Engineer: The target is a DUF3168 domain-containing protein from an unclassified Gemmatimonadota bacterium: MFTVWSRKDVSHFSGVLPTAVDSVWRIVPIAFQSLHFPGAPSVYPDERVYLTPYLKIEQRLYEGEPNSLYLNCGFTSVGEPAADVYRVTFAMIARLLPHSAGGTEVDIVVDGTAQNMVERQAPVRCTGTGKLETAVFQILQDSLRVHH

The starting binder is a nanobody, numbered sequentially along its chain: QVQLVESGGGSVQAGGSLRLSCVASGDTSSLGSFGWFRQAPGKEREGVAALSKVLGRTYYADSVKGRFTVSLDNAKNTVYLQMNSLKPEDTALYYCAASLLPLITEVREDLYDYWGQGTQVTVSA

The predicted pose of the binder on its target:
Amino acid sequence: MFTVWSRKDVSHFSGVLPTAVDSVWRIVPIAFQSLHFPGAPSVYPDERVYLTPYLKIEQRLYEGEPNSLYLNCGFTSVGEPAADVYRVTFAMIARLLPHSAGGTEVDIVVDGTAQNMVERQAPVRCTGTGKLETAVFQILQDSLRVHH
Amino acid sequence: QVQLVESGGGSVQAGGSLRLSCVASGDTSSLGSFGWFRQAPGKEREGVAALSKVLGRTYYADSVKGRFTVSLDNAKNTVYLQMNSLKPEDTALYYCAASLLPLITEVREDLYDYWGQGTQVTVSA
Repeated sequence: MFTVWSRKDVSHFSGVLPTAVDSVWRIVPIAFQSLHFPGAPSVYPDERVYLTPYLKIEQRLYEGEPNSLYLNCGFTSVGEPAADVYRVTFAMIARLLPHSAGGTEVDIVVDGTAQNMVERQAPVRCTGTGKLETAVFQILQDSLRVHH
Repeated sequence: QVQLVESGGGSVQAGGSLRLSCVASGDTSSLGSFGWFRQAPGKEREGVAALSKVLGRTYYADSVKGRFTVSLDNAKNTVYLQMNSLKPEDTALYYCAASLLPLITEVREDLYDYWGQGTQVTVSA
């Protein structure tokens, strides 16, 4: 059903947690909230998938950091990273798969587009650099290591 | 570039059915999502239906749920809108739209970059 996981034209992230799927499942939305991703994710329990709404970035995803740290949208005609110049729209989709020894594989795709709003050209595709995907995974990892 | 051409509009009495078609041409392999929008005279354009190829899912405005069905024939690069149980308030210019964004889960006009010119649907009482 979800063919995003078989696509070769996106950047895939995979990581493994030693924690059972049901426990990881409950904290994924908290990881999205910790990264200040707005809106409630769409939830597909049978596929074990969370999907964020598309976010349009007006200027910067995070203050003090270039968007190109998180998103690869190629370059403008003058060699600037397009993620830092164009309007970026992106979403994240994550799935959890059982892993050996009772663990969980976490798969993440970040995908979007960037568009030159001054000249109104056709948008270009963006992929995740791995930084945002790794941040999600690290929050999950940290949350599971610290028992409260 | 992507071009979208709608067809299948026309006049029908209330309770009738129509099927709209939208043929996509150009670099269609890059398209991830499709949508149908409509604009009645004097009103803002509103979302009707959306389809994501990658999610294999369809989404509908509440006003058309159960009456309209969006589908894709990927081999023909053609998106359909089957409209059943038509009402006078369905009268509008219907637009096909497409996006590179593969994960669209709602009918949000601001996510679509390619638009057809529209096909008129008129439903008489």

Where does it sit?

Analyst: Its CDR3 lies across strands and loops bearing the target's L51, Y54, I93 and T113, while CDR2 meets the target's N-terminus, Y44 and E47. All structures and outcomes here come from computed models of the interface, not from measurements.

Engineer: Take L101N/R108Y/D110Q in CDR3. L101 touches the target's Y54, T89, G112 and T113, R108 hydrogen-bonds to the backbone of Y54, and D110 meets K56.

Analyst: The calculation strongly disfavors it, and no reliable complex emerges. Losing a hydrophobic side chain and charged groups together could be costly, but the blame can't be divided.

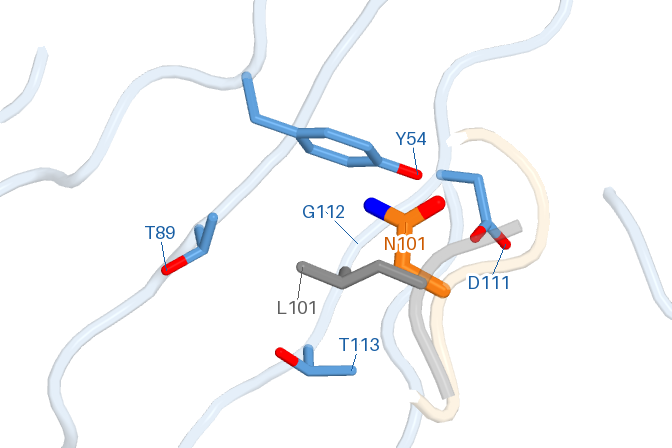
L101N overlaid on the earlier pose near target Y54, T89 and T113, with the old side chain gray, the new one orange and target residues blue. These views use one predicted model apiece and draw its polar contacts as dashes; the description keeps to bonds found in a majority of the models.

Engineer: What about L55F/D110S? L55, in CDR2, rests against the target's F2 and L51, and D110's backbone bonds to K56.

Analyst: This mutant is heavily disfavored, with its placement left uncertain. The ring may crowd its neighbors, or serine may suit the target's lysine less than aspartate does.

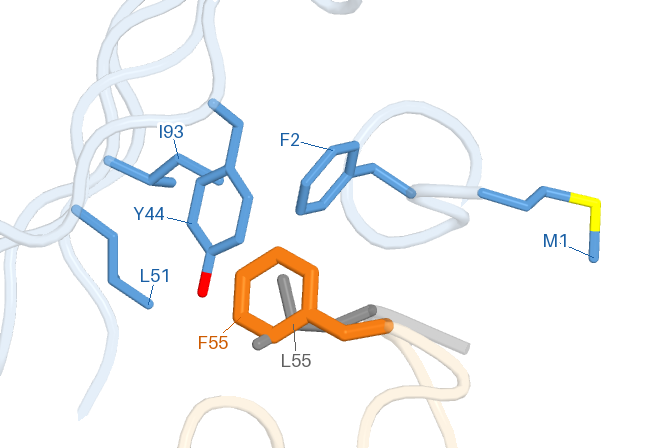
L55F with target F2, Y44 and L51.

Engineer: And I104Y alone? That CDR3 isoleucine touches the target's Y54.

Analyst: It is strongly disfavored, and the model finds no dependable pose. A large ring with a hydroxyl may not fit where the compact isoleucine does.

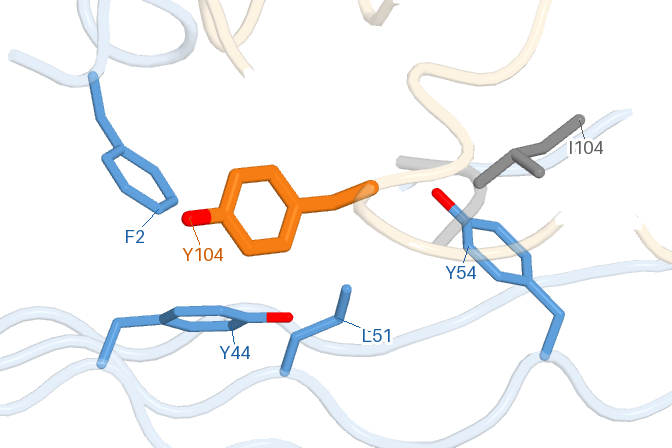
I104Y with target Y44, L51 and Y54.

Engineer: How does L103I/Y114F fare? L103 sits among the target's L51, Y54 and I93, while Y114 only grazes A122 and P123.

Analyst: The calculation comes down hard against it, leaving the docking unresolved. Isoleucine branches closer to the backbone than leucine and might fill that hydrophobic patch poorly, though the lost hydroxyl at 114 could also matter.

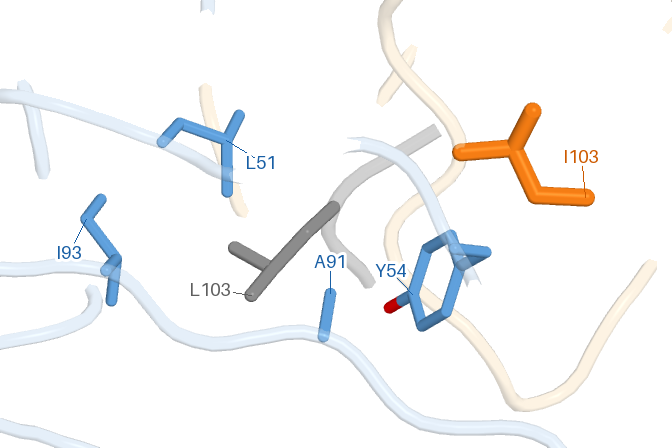
L103I overlaid on the earlier pose, with target L51, Y54 and I93.

Engineer: Consider R57N/R108L. R57, in CDR2, lies against the target's F2 and Y44 and forms a salt bridge with E47. R108 bonds to the target's backbone at Y54.

Analyst: It is disfavored by a wide margin, without a trustworthy pose. Asparagine can't make the salt bridge and leucine's side chain can't donate a hydrogen bond, so either loss might be responsible.

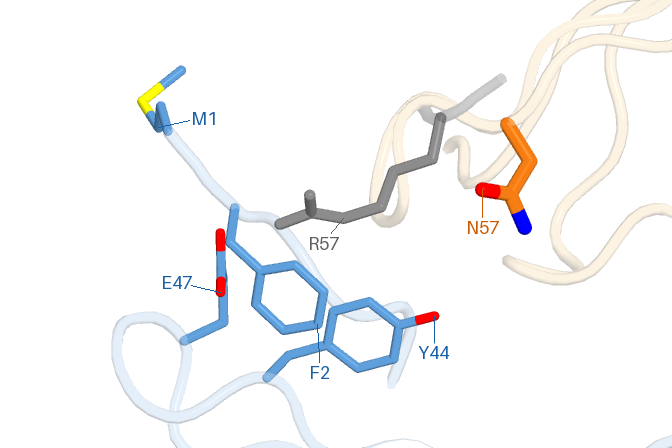
R57N with target F2, Y44 and E47.

Engineer: What of L55T/I104V/D113S? The old residues touch the target's F2 and L51, Y54, and P123, respectively.

Analyst: This too is strongly disfavored, and no clear arrangement is predicted. Every side chain shrinks, which plausibly leaves gaps against the target.

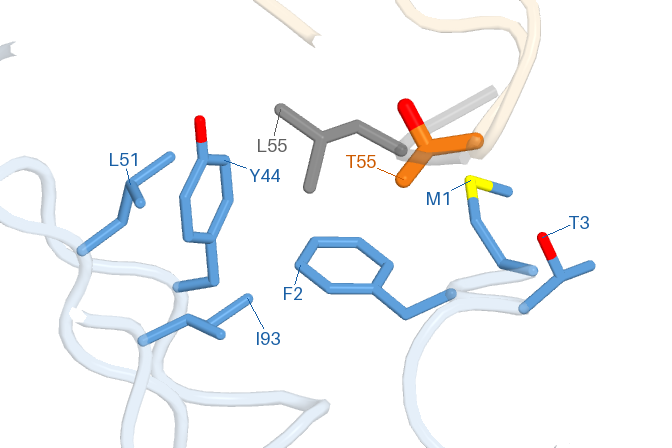
L55T overlaid on the earlier pose, with target F2 and L51.

Engineer: Suppose I104R replaces the isoleucine beside the target's Y54.

Analyst: The calculation sharply disfavors that and can't settle on a complex. Like tyrosine, arginine is longer and more polar than isoleucine, suggesting that this position prefers something compact and nonpolar.

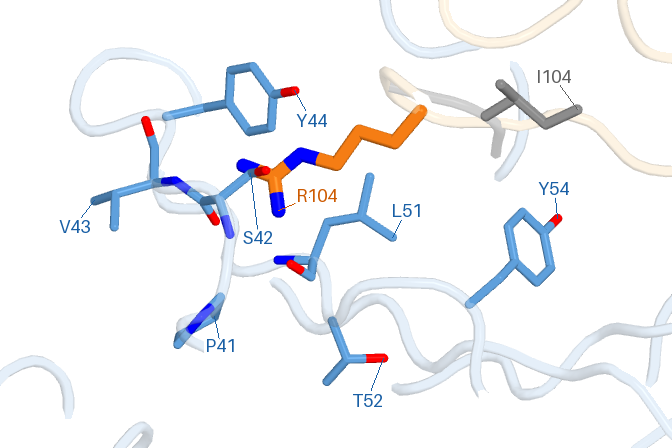
I104R overlaid on the earlier pose, with target Y44, L51 and Y54.

Engineer: And L103I/I104F? Both old residues touch the target's Y54, and L103 also reaches L51 and I93.

Analyst: It is heavily disfavored, with no credible pose, so the starting design remains the current lead. Both mutants containing L103I fare badly, but neither tests it alone, and the ring at 104 is also suspect.

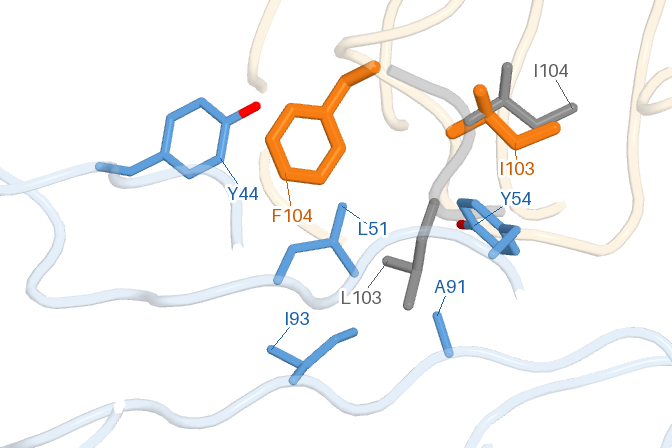
L103I/I104F with target L51, Y54 and I93.

Engineer: How about L103F/D113Y? L103 occupies that same patch, and D113 touches the target's P123.

Analyst: The calculation favors this mutant, which becomes the current lead. F103 keeps leucine's contacts and adds the target's V4, A91 and D111. Y113 spreads across Q115, Q121, A122 and P123. The broader coverage probably outweighs the binder's lost contacts with target T89 and K56, though neither ring can claim the gain alone.

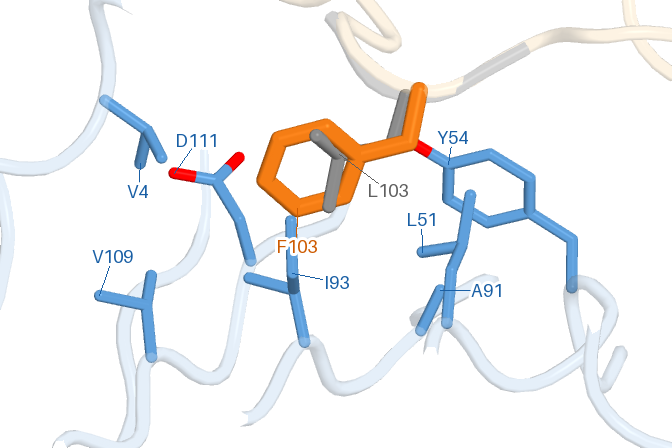
L103F with target V4, L51, Y54, A91, I93 and D111.

Engineer: From that lead, take F103L/T105D. F103 has the broad contacts you describe, and T105 touches the target's L51.

Analyst: The pair is strongly disfavored, and the pose becomes unreliable. Giving up the ring while placing a charge near the target's leucine may weaken the packing. The current lead keeps F103 and T105.

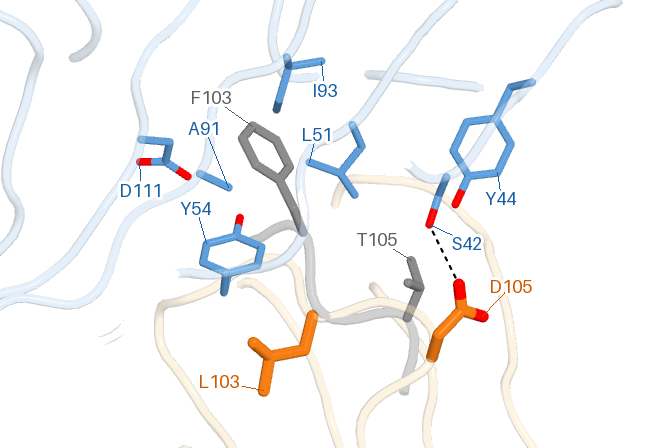
F103L/T105D with target S42, Y44, L51 and Y54.

Engineer: What about P102Q/F103L/T105D, on the same lead? It adds a change at P102, which touches the target's D111.

Analyst: This combination is favored and takes over as the current lead, with Y113 retained. Q102 touches the target's V4 and R7, and its backbone hydrogen-bonds to D111. D105 bonds to the target's S42 and Y44, and L103 meets L51 and I93. Elsewhere, the binder's S30 gains a bond to target R125, while V54 loses its backbone pairing with T3.

Only P102Q separates this mutant from the previous one, so it makes the difference in this background. Proline has no backbone NH to donate. Glutamine supplies one and frees the loop, which may let the aspartate reach its polar partners.

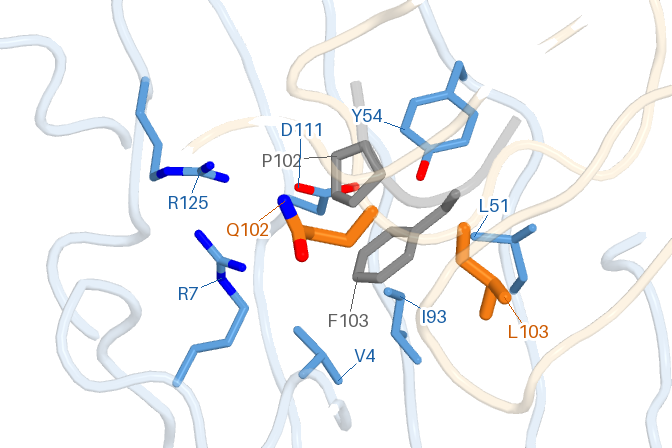
P102Q and F103L with target V4, R7, L51, I93 and D111.

Engineer: What does I104F do here, where I104 only brushes the target's Y54?

Analyst: The calculation disfavors it, so isoleucine stays. F104 reaches the target's Y44 and L51, but the binder's L103 trades L51 and I93 for Y54, and Y113 loses its bond to target Q121. The ring seems to displace its neighbor, consistent with larger residues fitting poorly at 104.

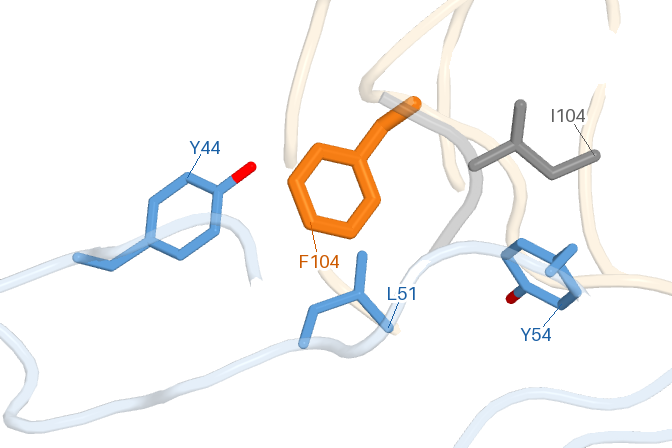
I104F with target Y44, L51 and Y54.

Engineer: Take R57I/Q102E/Y113L. R57 meets the target's Y44 and E47, Q102 meets V4, R7 and D111, and Y113 covers Q115 and bonds to the backbone from R120 to A122.

Analyst: It is disfavored by a large margin, and the binder shifts position. I57 touches the target's E47 without a salt bridge, and L113 retains only P123. E102 keeps the backbone bond but puts a negative charge beside the target's D111. Any of these could contribute, and new contacts between the binder's L55 and target R95 apparently don't compensate.

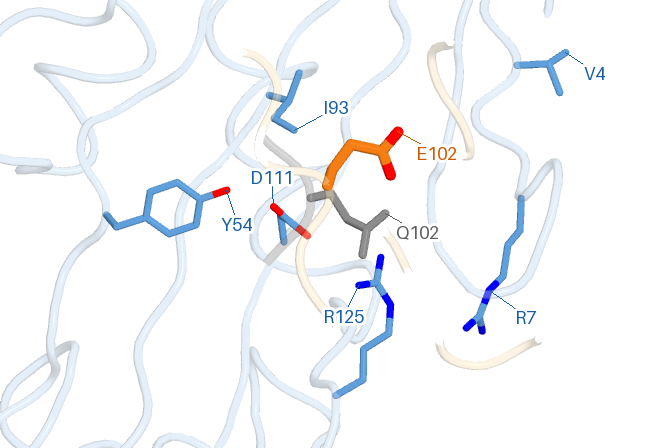
Q102E with target V4, R7, I93 and D111.

Engineer: And R57W/L111I? R57 pairs with the target's E47, and the binder's L111 leans on target Y54.

Analyst: The calculation strongly disfavors it. W57 lies against the target's F2, Y44 and V49 but forfeits the salt bridge, and I111 scarcely reaches Y54. The binder's Y113 also loses bonds to target Q121 and A122. Every mutant replacing R57 fares badly, which suggests its charge matters, although each carries other substitutions.

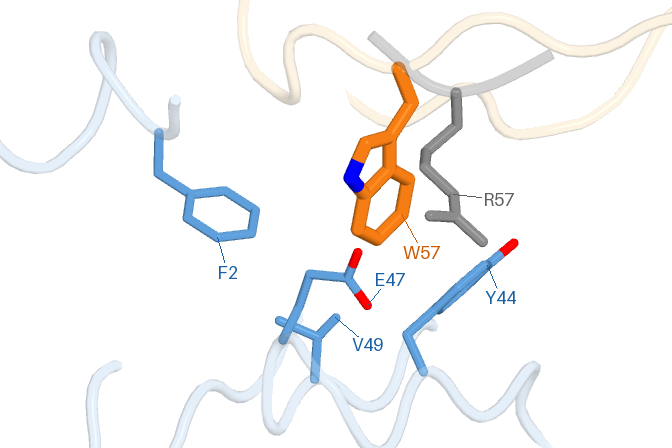
R57W with target F2, Y44, E47 and V49.

Engineer: What about T28I in CDR1? T28 makes no consistent contact with the target.

Analyst: It is favored by the calculation and becomes the current lead. I28 makes no consistent contact either. The binder's V54 regains its backbone pairing with target T3 and R57 returns to F2, while L101 loses target D111 and Y113 loses some contact with Q121 and A122. An indirect effect on loop shape is possible, but the contacts don't explain the gain.

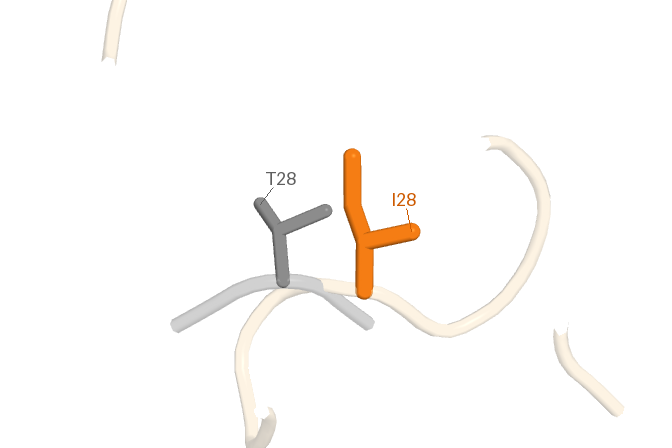
T28I, with no target residue close enough to be drawn.

Engineer: Which design is best overall?

Analyst: The one carrying T28I/P102Q/T105D/D113Y, with leucine restored at 103. The calculation favors it far above the start and models its interface with confidence, though real binding is unknown.

Its sequence is: QVQLVESGGGSVQAGGSLRLSCVASGDISSLGSFGWFRQAPGKEREGVAALSKVLGRTYYADSVKGRFTVSLDNAKNTVYLQMNSLKPEDTALYYCAASLLQLIDEVREDLYYYWGQGTQVTVSA

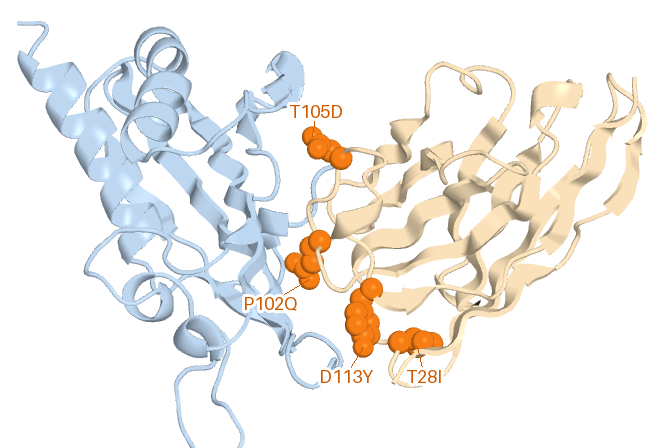
The whole final complex, with the target pale blue, the binder pale orange and side chains that differ from the start as orange spheres.

Engineer: So what does this target want from a binder?

Analyst: The predictions favor a hydrophobic CDR3 center around the target's L51, Y54 and I93: leucine at 101 and 111, leucine or phenylalanine at 103 depending on its neighbors, and isoleucine at 104. Beside that, they favor glutamine at 102, whose backbone can bond to target D111, with aspartate at 105 facing S42 and Y44. Tyrosine at 113 covers the target's Q115, A122 and P123, and isoleucine at 28 helps without steady contact.

The favored design also keeps the binder's V54 against target T3, L55 against F2, Y59 bonded to Y44 and R108 bonded to Y54, with salt bridges from R57 to E47 and D110 to K56. The predictions argue most directly against aromatic residues or arginine at 104, and against combining L103 and D105 while proline remains at 102. Removing the binder's interface charges or shrinking its hydrophobic side chains also looks unfavorable, though that evidence comes from combined substitutions.